Interviewer: The target is a DUF3846 domain-containing protein from Bacillales: MKFYVISFDTKLFKMNAEVIKIEWAIHDIYYELSSILGSDSLEFVDFNDEVVMVIDEDGKFKKNNPIFRVITDDGITLDLAGKILFARNVENEFSTDIGSIMAEDIFYLRNNLNIQLLGVVKGE

The starting antibody Fv, numbered sequentially along each chain, is: VH: QVQLVQSGGEVKKPGASVKVSCKASGYTITSRKMSWVRQAPGQGLEWMGWIFSPRGSTNYEQKFQGRVTMTTDTSTGTAYMELRSLTSDDTAVYYCARQQFANGHGRPANAMAVWGQGTTVTVSS VL: DIQLTQSPDSLAVSLGERATINCKSSQSLQSEYNRKNRLAWYQQKPGQPPKLLIYWASARASGVPDRFSGSGSGTDFTLTISSLQAEDVAVYYCQQKRRRLFTFGGGTKVDIK

The predicted pose of the binder on its target:
Amino acid sequence: MKFYVISFDTKLFKMNAEVIKIEWAIHDIYYELSSILGSDSLEFVDFNDEVVMVIDEDGKFKKNNPIFRVITDDGITLDLAGKILFARNVENEFSTDIGSIMAEDIFYLRNNLNIQLLGVVKGE
Amino acid sequence: QVQLVQSGGEVKKPGASVKVSCKASGYTITSRKMSWVRQAPGQGLEWMGWIFSPRGSTNYEQKFQGRVTMTTDTSTGTAYMELRSLTSDDTAVYYCARQQFANGHGRPANAMAVWGQGTTVTVSS
Amino acid sequence: DIQLTQSPDSLAVSLGERATINCKSSQSLQSEYNRKNRLAWYQQKPGQPPKLLIYWASARASGVPDRFSGSGSGTDFTLTISSLQAEDVAVYYCQQKRRRLFTFGGGTKVDIK
Repeated sequence: MKFYVISFDTKLFKMNAEVIKIEWAIHDIYYELSSILGSDSLEFVDFNDEVVMVIDEDGKFKKNNPIFRVITDDGITLDLAGKILFARNVENEFSTDIGSIMAEDIFYLRNNLNIQLLGVVKGE
Repeated sequence: QVQLVQSGGEVKKPGASVKVSCKASGYTITSRKMSWVRQAPGQGLEWMGWIFSPRGSTNYEQKFQGRVTMTTDTSTGTAYMELRSLTSDDTAVYYCARQQFANGHGRPANAMAVWGQGTTVTVSS
Repeated sequence: DIQLTQSPDSLAVSLGERATINCKSSQSLQSEYNRKNRLAWYQQKPGQPPKLLIYWASARASGVPDRFSGSGSGTDFTLTISSLQAEDVAVYYCQQKRRRLFTFGGGTKVDIK
């Protein structure tokens, strides 16, 4: 299972994008997402009909988290704190609403994602 | 078959502590948040906090900060809630409850669908 | 921080008639990220744990009869039982989750008139 992840590289002082691969696809995906995002409280934000963003729900309260401004494919502007994980939105009656990002989605995001680093979460 | 089975009722004196267990079956306890909710006799529901393994992350309601400890034992699939410095105001039924998934989407629904049967704790002198 | 106020504290409704329960939040429960309202409704019968009826303000949990519906947005929410049945006699609670905290309303007792 693959995800496209946006983060802030403090050494290079810029946005970083990477594809993260999870080899165990039958495990509970929310456990794996929690590990990648470093958060026990996740939030899900639609990017378009097929792609969802997964973020730390509490990211705005964590000092020095990056703040990214993202414009979704529907034209909605969002300010998101912390890492942003892109996954497939999969509807299933019984189990998983999150699936592997596809190669065409990765290509699209690398070329078309409207994202800007605004700064970092301030203390207090 | 997801089930939460709690330990039996207890009678305690003021100043003592109580530790309630909640054994999970039908899912991996580390995969979802476990909340603890109490209900005093004739009163409404009161959320106490949640625990999320695998890191043992907790979030307690301010009223219980410093008096409550929530833990998990992943080898037995059991969650625990310990409440210290008991007073008669702590007499209640204590429930464990697991986070709900949204119908047809599998996403967390910010609610609790699977509840334990409850554990009565009576604090009297 | 967030207070939930339920009204009425109790109501009596004839069998087959509509029951309406209100829940008002001191702050908006609408997610800034996905527009979902972070409000749930529970039914509790004597001697039993609560049972989830509605989540996200309007989505029915699995196995909940069609006569239960949730509505509202922001700060004002409603649980409606379109045709009250004998087994619906219970106390009903709203519950919010905003940020990391969960809060319950005070409860509404529903009886048969």

Designer: Every structure and binding effect we discuss is predicted by computation, not measured.

Interviewer: What does VL Tyr33Trp do?

Designer: The tyrosine rests against the target's Glu43, Val45, Ile55, Lys60 and Leu80. The swap is predicted to be harmful, so the starting design remains the incumbent. The mutant cannot be placed reliably; perhaps tryptophan is too bulky for this patch.

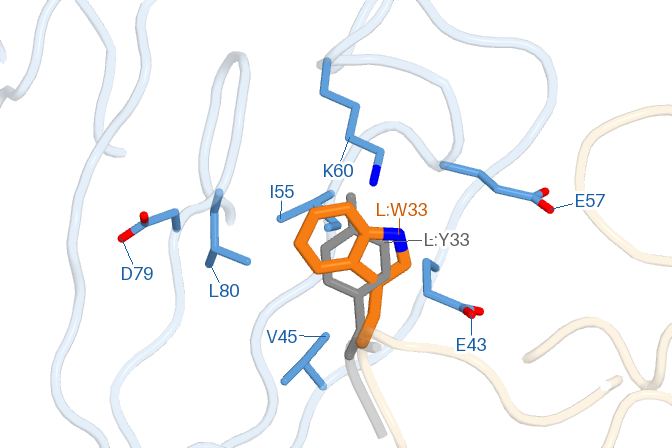
VL Tyr33Trp, with the old side chain gray, the new one orange, and target residues, including Glu43, Ile55 and Leu80, blue. The close-ups each come from a single predicted structure, whose polar contacts are dashed; the text counts only contacts that most of the models share.

Interviewer: And VH His105Asp?

Designer: The histidine only grazes target Tyr30, Thr96 and Asp97. This mutant is expected to be a stronger binder and becomes the incumbent. The aspartate finds no steady partner. Target Asp40 trades its salt bridge with VH Arg55 for one with VL Arg100, and VH Ser31 stops leaning on target Asp28. These shifts don't clearly explain the gain.

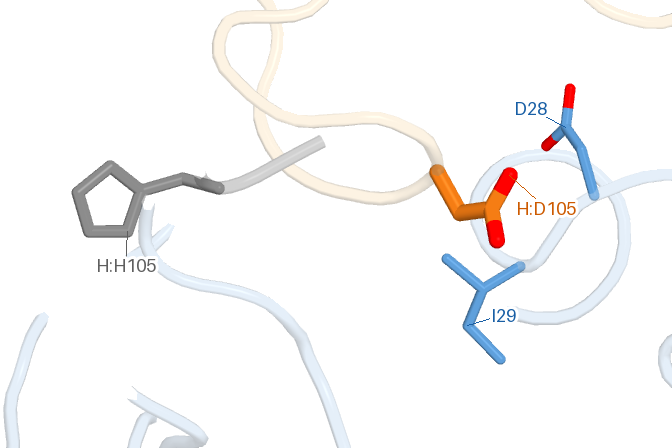
VH His105Asp near target Asp28 and Ile29, with the old binder overlaid on the new pose.

Interviewer: What about VH Arg55Asp + VL Asn34Leu + VL Lys97Val?

Designer: The arginine lies along target Gly38, Ser39 and Asp40, the asparagine hydrogen-bonds to target Glu43 and the Phe44 backbone, and the lysine pairs with target Glu57. By the model, this mutant is far less likely to bind, and it is dropped. No dependable structure emerges. Lost polar bonds and repulsion from Asp40 could both contribute.

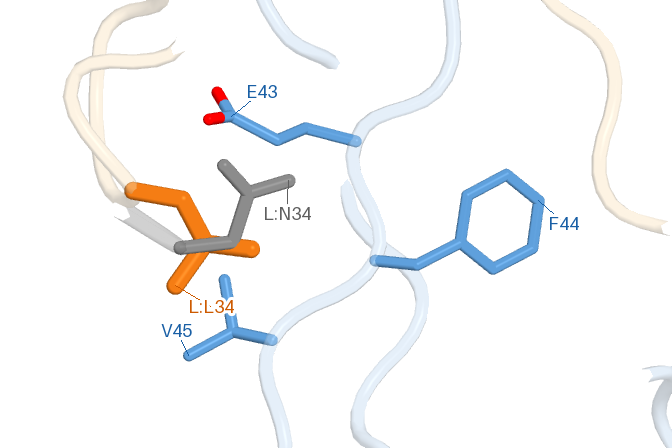
VL Asn34Leu beside target Glu43, Phe44 and Val45.

Interviewer: How does VH Pro54His fare?

Designer: The proline sits against target Tyr31. Replacing it is expected to enhance affinity, and the swap is kept. Histidine preserves that contact and hydrogen-bonds to target Ser35 and to Tyr31's side chain and backbone. It probably satisfies polar groups on this helix that proline cannot.

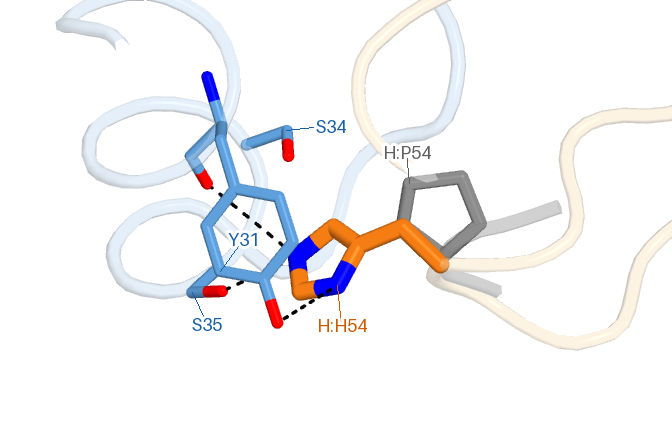
VH Pro54His with target Tyr31, Ser34 and Ser35.

Interviewer: And VH Gly104Leu?

Designer: This CDR-H3 glycine just brushes target Ser95. The swap is predicted to be harmless but no real help, so the incumbent stays. Leucine merely skims target Asp97, apparently finding little to bury itself against.

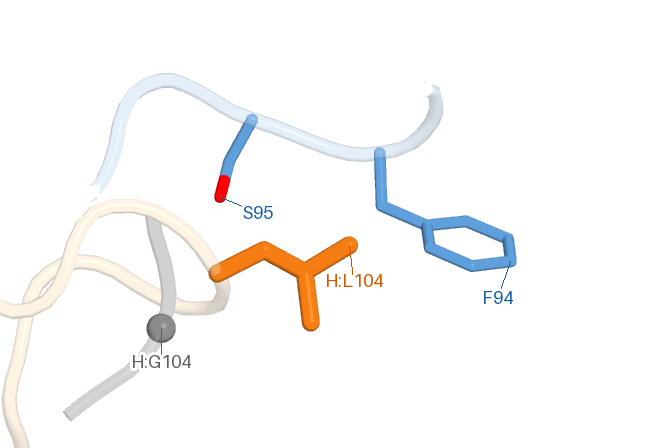
VH Gly104Leu near target Phe94 and Ser95.

Interviewer: What of VH Phe52Arg + VH Ala102Arg + VL Asn34Ile?

Designer: The phenylalanine contacts target Ser34 and Asp40, the alanine has no steady partner, and the asparagine bonds to target Glu43 and the Phe44 backbone. A much weaker binder is expected, so the incumbent holds. The pose is too uncertain to read. Isoleucine's side chain cannot hydrogen-bond, which may matter, but either arginine could share the blame.

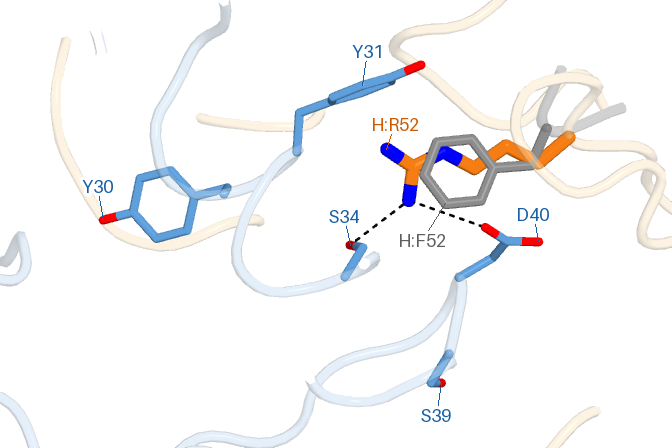
VH Phe52Arg with target Tyr30, Ser34 and Asp40.

Interviewer: And VH His54Phe + VL Arg38Lys?

Designer: The histidine bonds to target Tyr31 and Ser35, while the arginine forms salt bridges with target Glu43 and Glu57. The pair is expected to reduce affinity and is set aside. Lysine keeps those bridges. Phenylalanine touches target His27 and Tyr31 but lacks histidine's hydrogen bonds, a plausible cause, though VL Arg100 also loses its bridge to target Asp40.

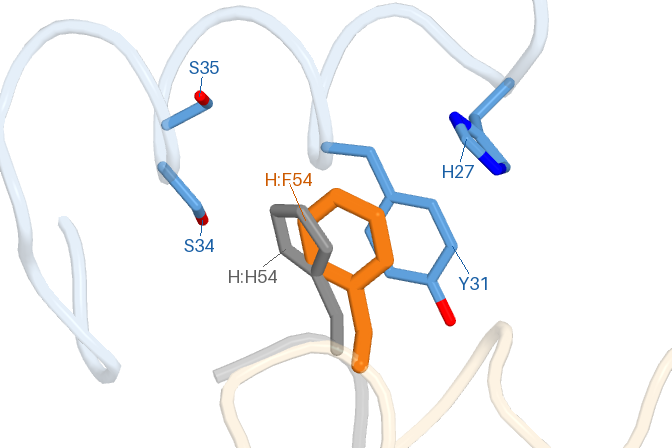
VH His54Phe among target His27, Tyr31 and Ser35.

Interviewer: What happens with VH Asn103Ser + VL Arg98Gln?

Designer: The asparagine lightly touches target Ser95, and the arginine makes no lasting contact. The model rates this mutant more likely to bind, making it the incumbent. Serine grazes target Ser95 and Asp97, and glutamine stays unengaged, so the contacts leave the gain unexplained.

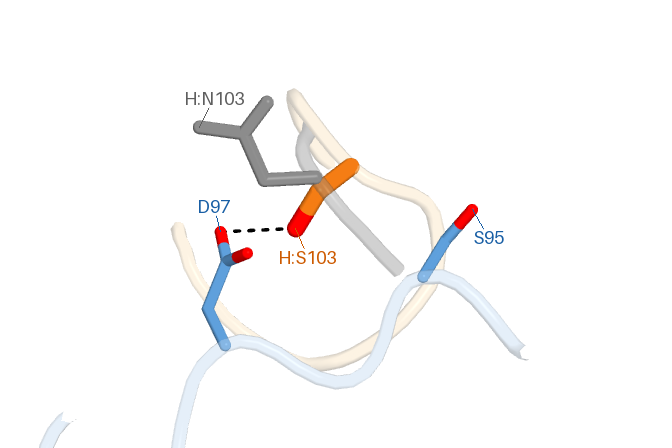
VH Asn103Ser near target Ser95 and Asp97.

Interviewer: How about VH Phe52Glu + VH Ser103Ala + VL Tyr33His?

Designer: On the target, the phenylalanine meets Tyr30, Ser34 and Asp40, the serine brushes Ser95 and Asp97, and the tyrosine covers Glu43, Ile55 and Leu80. The combination is predicted to be harmful and isn't kept. Histidine still reaches Ile55 and Leu80 and bonds to Glu43, but alanine loses touch and glutamate scarcely meets Asp40. Trading an aromatic ring for an acid beside that aspartate may be part of the cost.

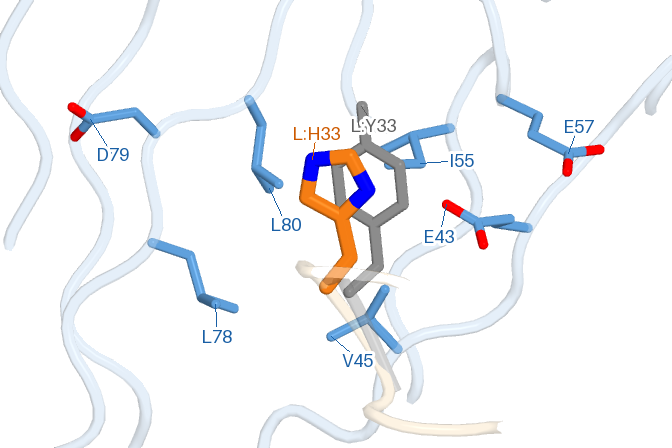
VL Tyr33His with target Glu43, Ile55 and Leu80.

Interviewer: And VH Thr30Ser + VL Tyr33Asp?

Designer: The threonine skims target His27 and Tyr31; the tyrosine lies over target Glu43, Ile55 and Leu80. This is expected to be a weaker binder, leaving the incumbent in place. Serine still grazes Tyr31. Aspartate gains a salt bridge to target Lys60 but sits near Glu43, which probably repels it.

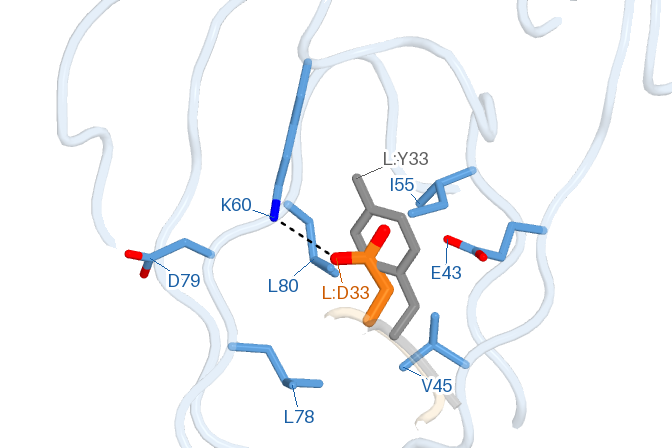
VL Tyr33Asp among target Glu43, Ile55, Lys60 and Leu80.

Interviewer: What about VH Ser31Arg + VL Ser31Asn + VL Asn34Gly?

Designer: VH Ser31 bonds to target Asp28 and touches Tyr31. Both VL residues bond to target Glu43, and VL Asn34 also holds the target's Phe44 backbone. The swaps are expected to reduce affinity sharply and are discarded. The new arginine contacts Asp28 and Tyr31 without the hydrogen bond, the new asparagine keeps Glu43, and glycine holds nothing steadily. Every mutant replacing VL Asn34 suffers a large predicted loss, suggesting it matters, though none changes it alone.

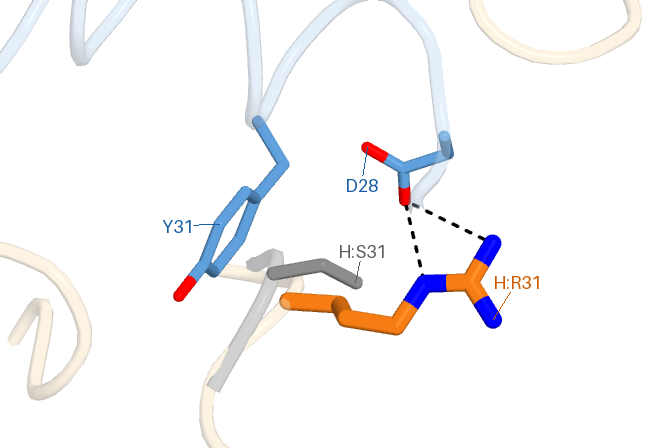
VH Ser31Arg beside target Asp28 and Tyr31.

Interviewer: And VL Tyr33Asp by itself?

Designer: Again the tyrosine starts against target Glu43, Ile55 and Leu80. Binding is less likely, by the model, so the incumbent stands. Aspartate bridges to target Lys60 but brings negative charge close to Glu43, which loses its hydrogen bond with VL Asn34. The bridge apparently cannot repay the repulsion and the missing ring.

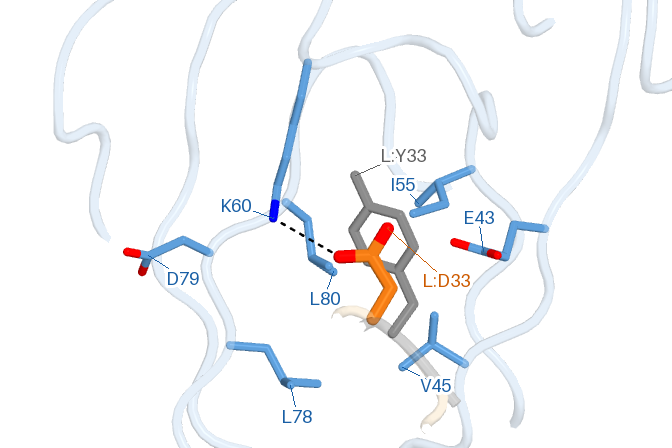
VL Tyr33Asp with target Glu43, Val45, Ile55 and Lys60.

Interviewer: What does VH Asp105Asn do?

Designer: In the incumbent, this aspartate lies near the similarly charged target Asp97. Neutralizing it is predicted to be harmful, so aspartate stays. Asparagine contacts target Phe44 and bonds to Asp46 and Asn89, but VH Arg107 loses target Asp97 and VH Pro108 loses Phe44. Rearranging CDR-H3 may cost more than the new bonds supply.

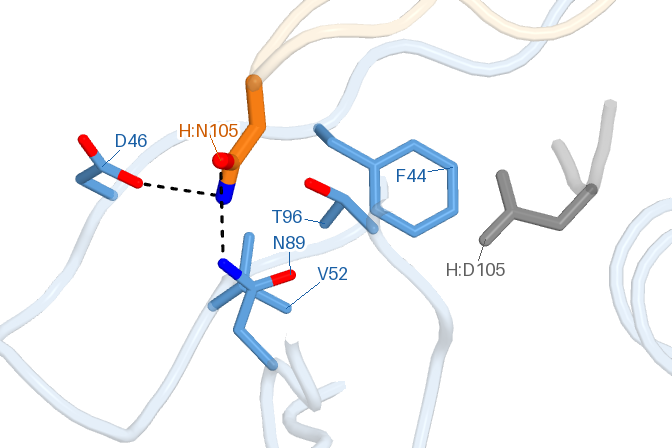
VH Asp105Asn near target Phe44, Asp46 and Asn89, with the old binder overlaid on the new pose.

Interviewer: And VH Phe52Trp + VH Phe101Trp?

Designer: Both phenylalanines rest on target Tyr30, and VH Phe52 also meets target Ser34 and Asp40. The mutant is expected to be a weaker binder and is passed over. VH Trp52 retains Ser34 and Asp40, but neither tryptophan holds Tyr30, suggesting that the larger rings don't fit there together.

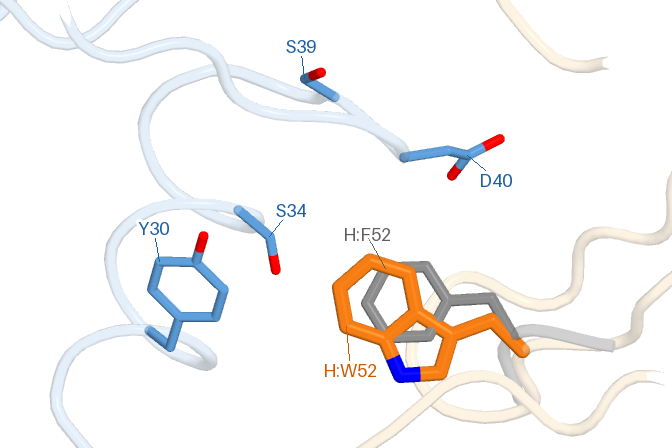
VH Phe52Trp with target Tyr30, Ser34 and Asp40.

Interviewer: How about VH Arg55Leu + VL Arg38Lys + VL Arg100Lys?

Designer: VH Arg55 lies along target Ser34 and Gly38 through Asp40, bonding to Gly38's backbone and bridging to Asp40. VL Arg38 pairs with target Glu43 and Glu57, while VL Arg100 only brushes target Asp40 and Asp58. Together the swaps are predicted to be helpful, and all are kept. Leucine rests against Ser39 and Asp40, VL Lys38 preserves its bridges, and VL Lys100 forms new ones with Asp40 and Asp58. Those may drive the gain, but no swap is tested alone.

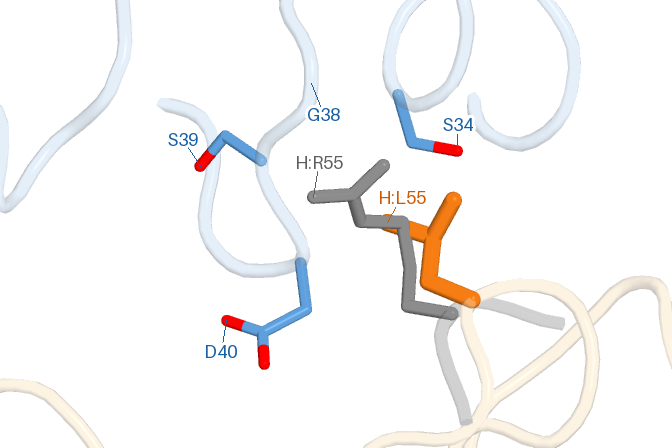
VH Arg55Leu beside target Ser34, Gly38, Ser39 and Asp40.

Interviewer: Which design is best overall?

Designer: This incumbent, carrying VH Pro54His + Arg55Leu + Asn103Ser + His105Asp and VL Arg38Lys + Arg98Gln + Arg100Lys. It is expected to be a far stronger binder than the start, with a confidently modelled interface: VH: QVQLVQSGGEVKKPGASVKVSCKASGYTITSRKMSWVRQAPGQGLEWMGWIFSHLGSTNYEQKFQGRVTMTTDTSTGTAYMELRSLTSDDTAVYYCARQQFASGDGRPANAMAVWGQGTTVTVSS VL: DIQLTQSPDSLAVSLGERATINCKSSQSLQSEYNRKNKLAWYQQKPGQPPKLLIYWASARASGVPDRFSGSGSGTDFTLTISSLQAEDVAVYYCQQKQRKLFTFGGGTKVDIK

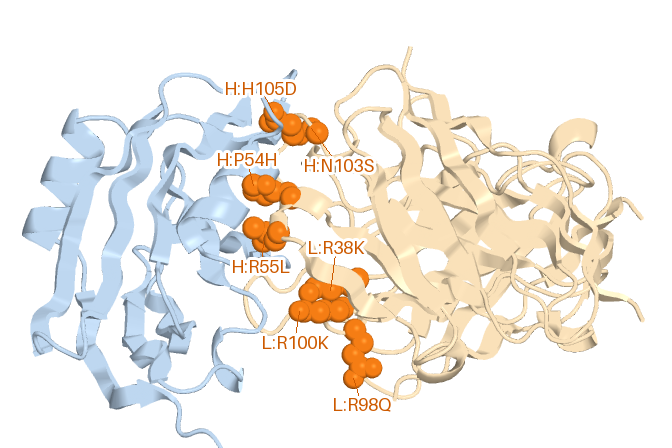
The final complex, with the target pale blue, the binder pale orange, and side chains that differ from the start as orange spheres.

Interviewer: So what does this target want from a binder?

Designer: The predictions favor positive charges facing its acids: VH Arg32 at target Asp28, VH Arg107 at Asp46, and VL Lys38, Lys97, Arg99 and Lys100 around target Asp40, Glu43, Glu57 and Asp58. They favor medium-sized aromatic rings, with VL Tyr33 over target Ile55 and Leu80, and VH Phe52 and Phe101 against target Tyr30. They also favor hydrogen bonds from VH His54 to target Tyr31 and Ser35, and probably from VL Asn34 to the target's Phe44 backbone.

They argue against enlarging those rings, replacing them with charged side chains, or removing those hydrogen bonds. Yet they prefer VH Asp105 to histidine or asparagine despite nearby target acids, so judge a swap by the whole interface as well as by its own contacts.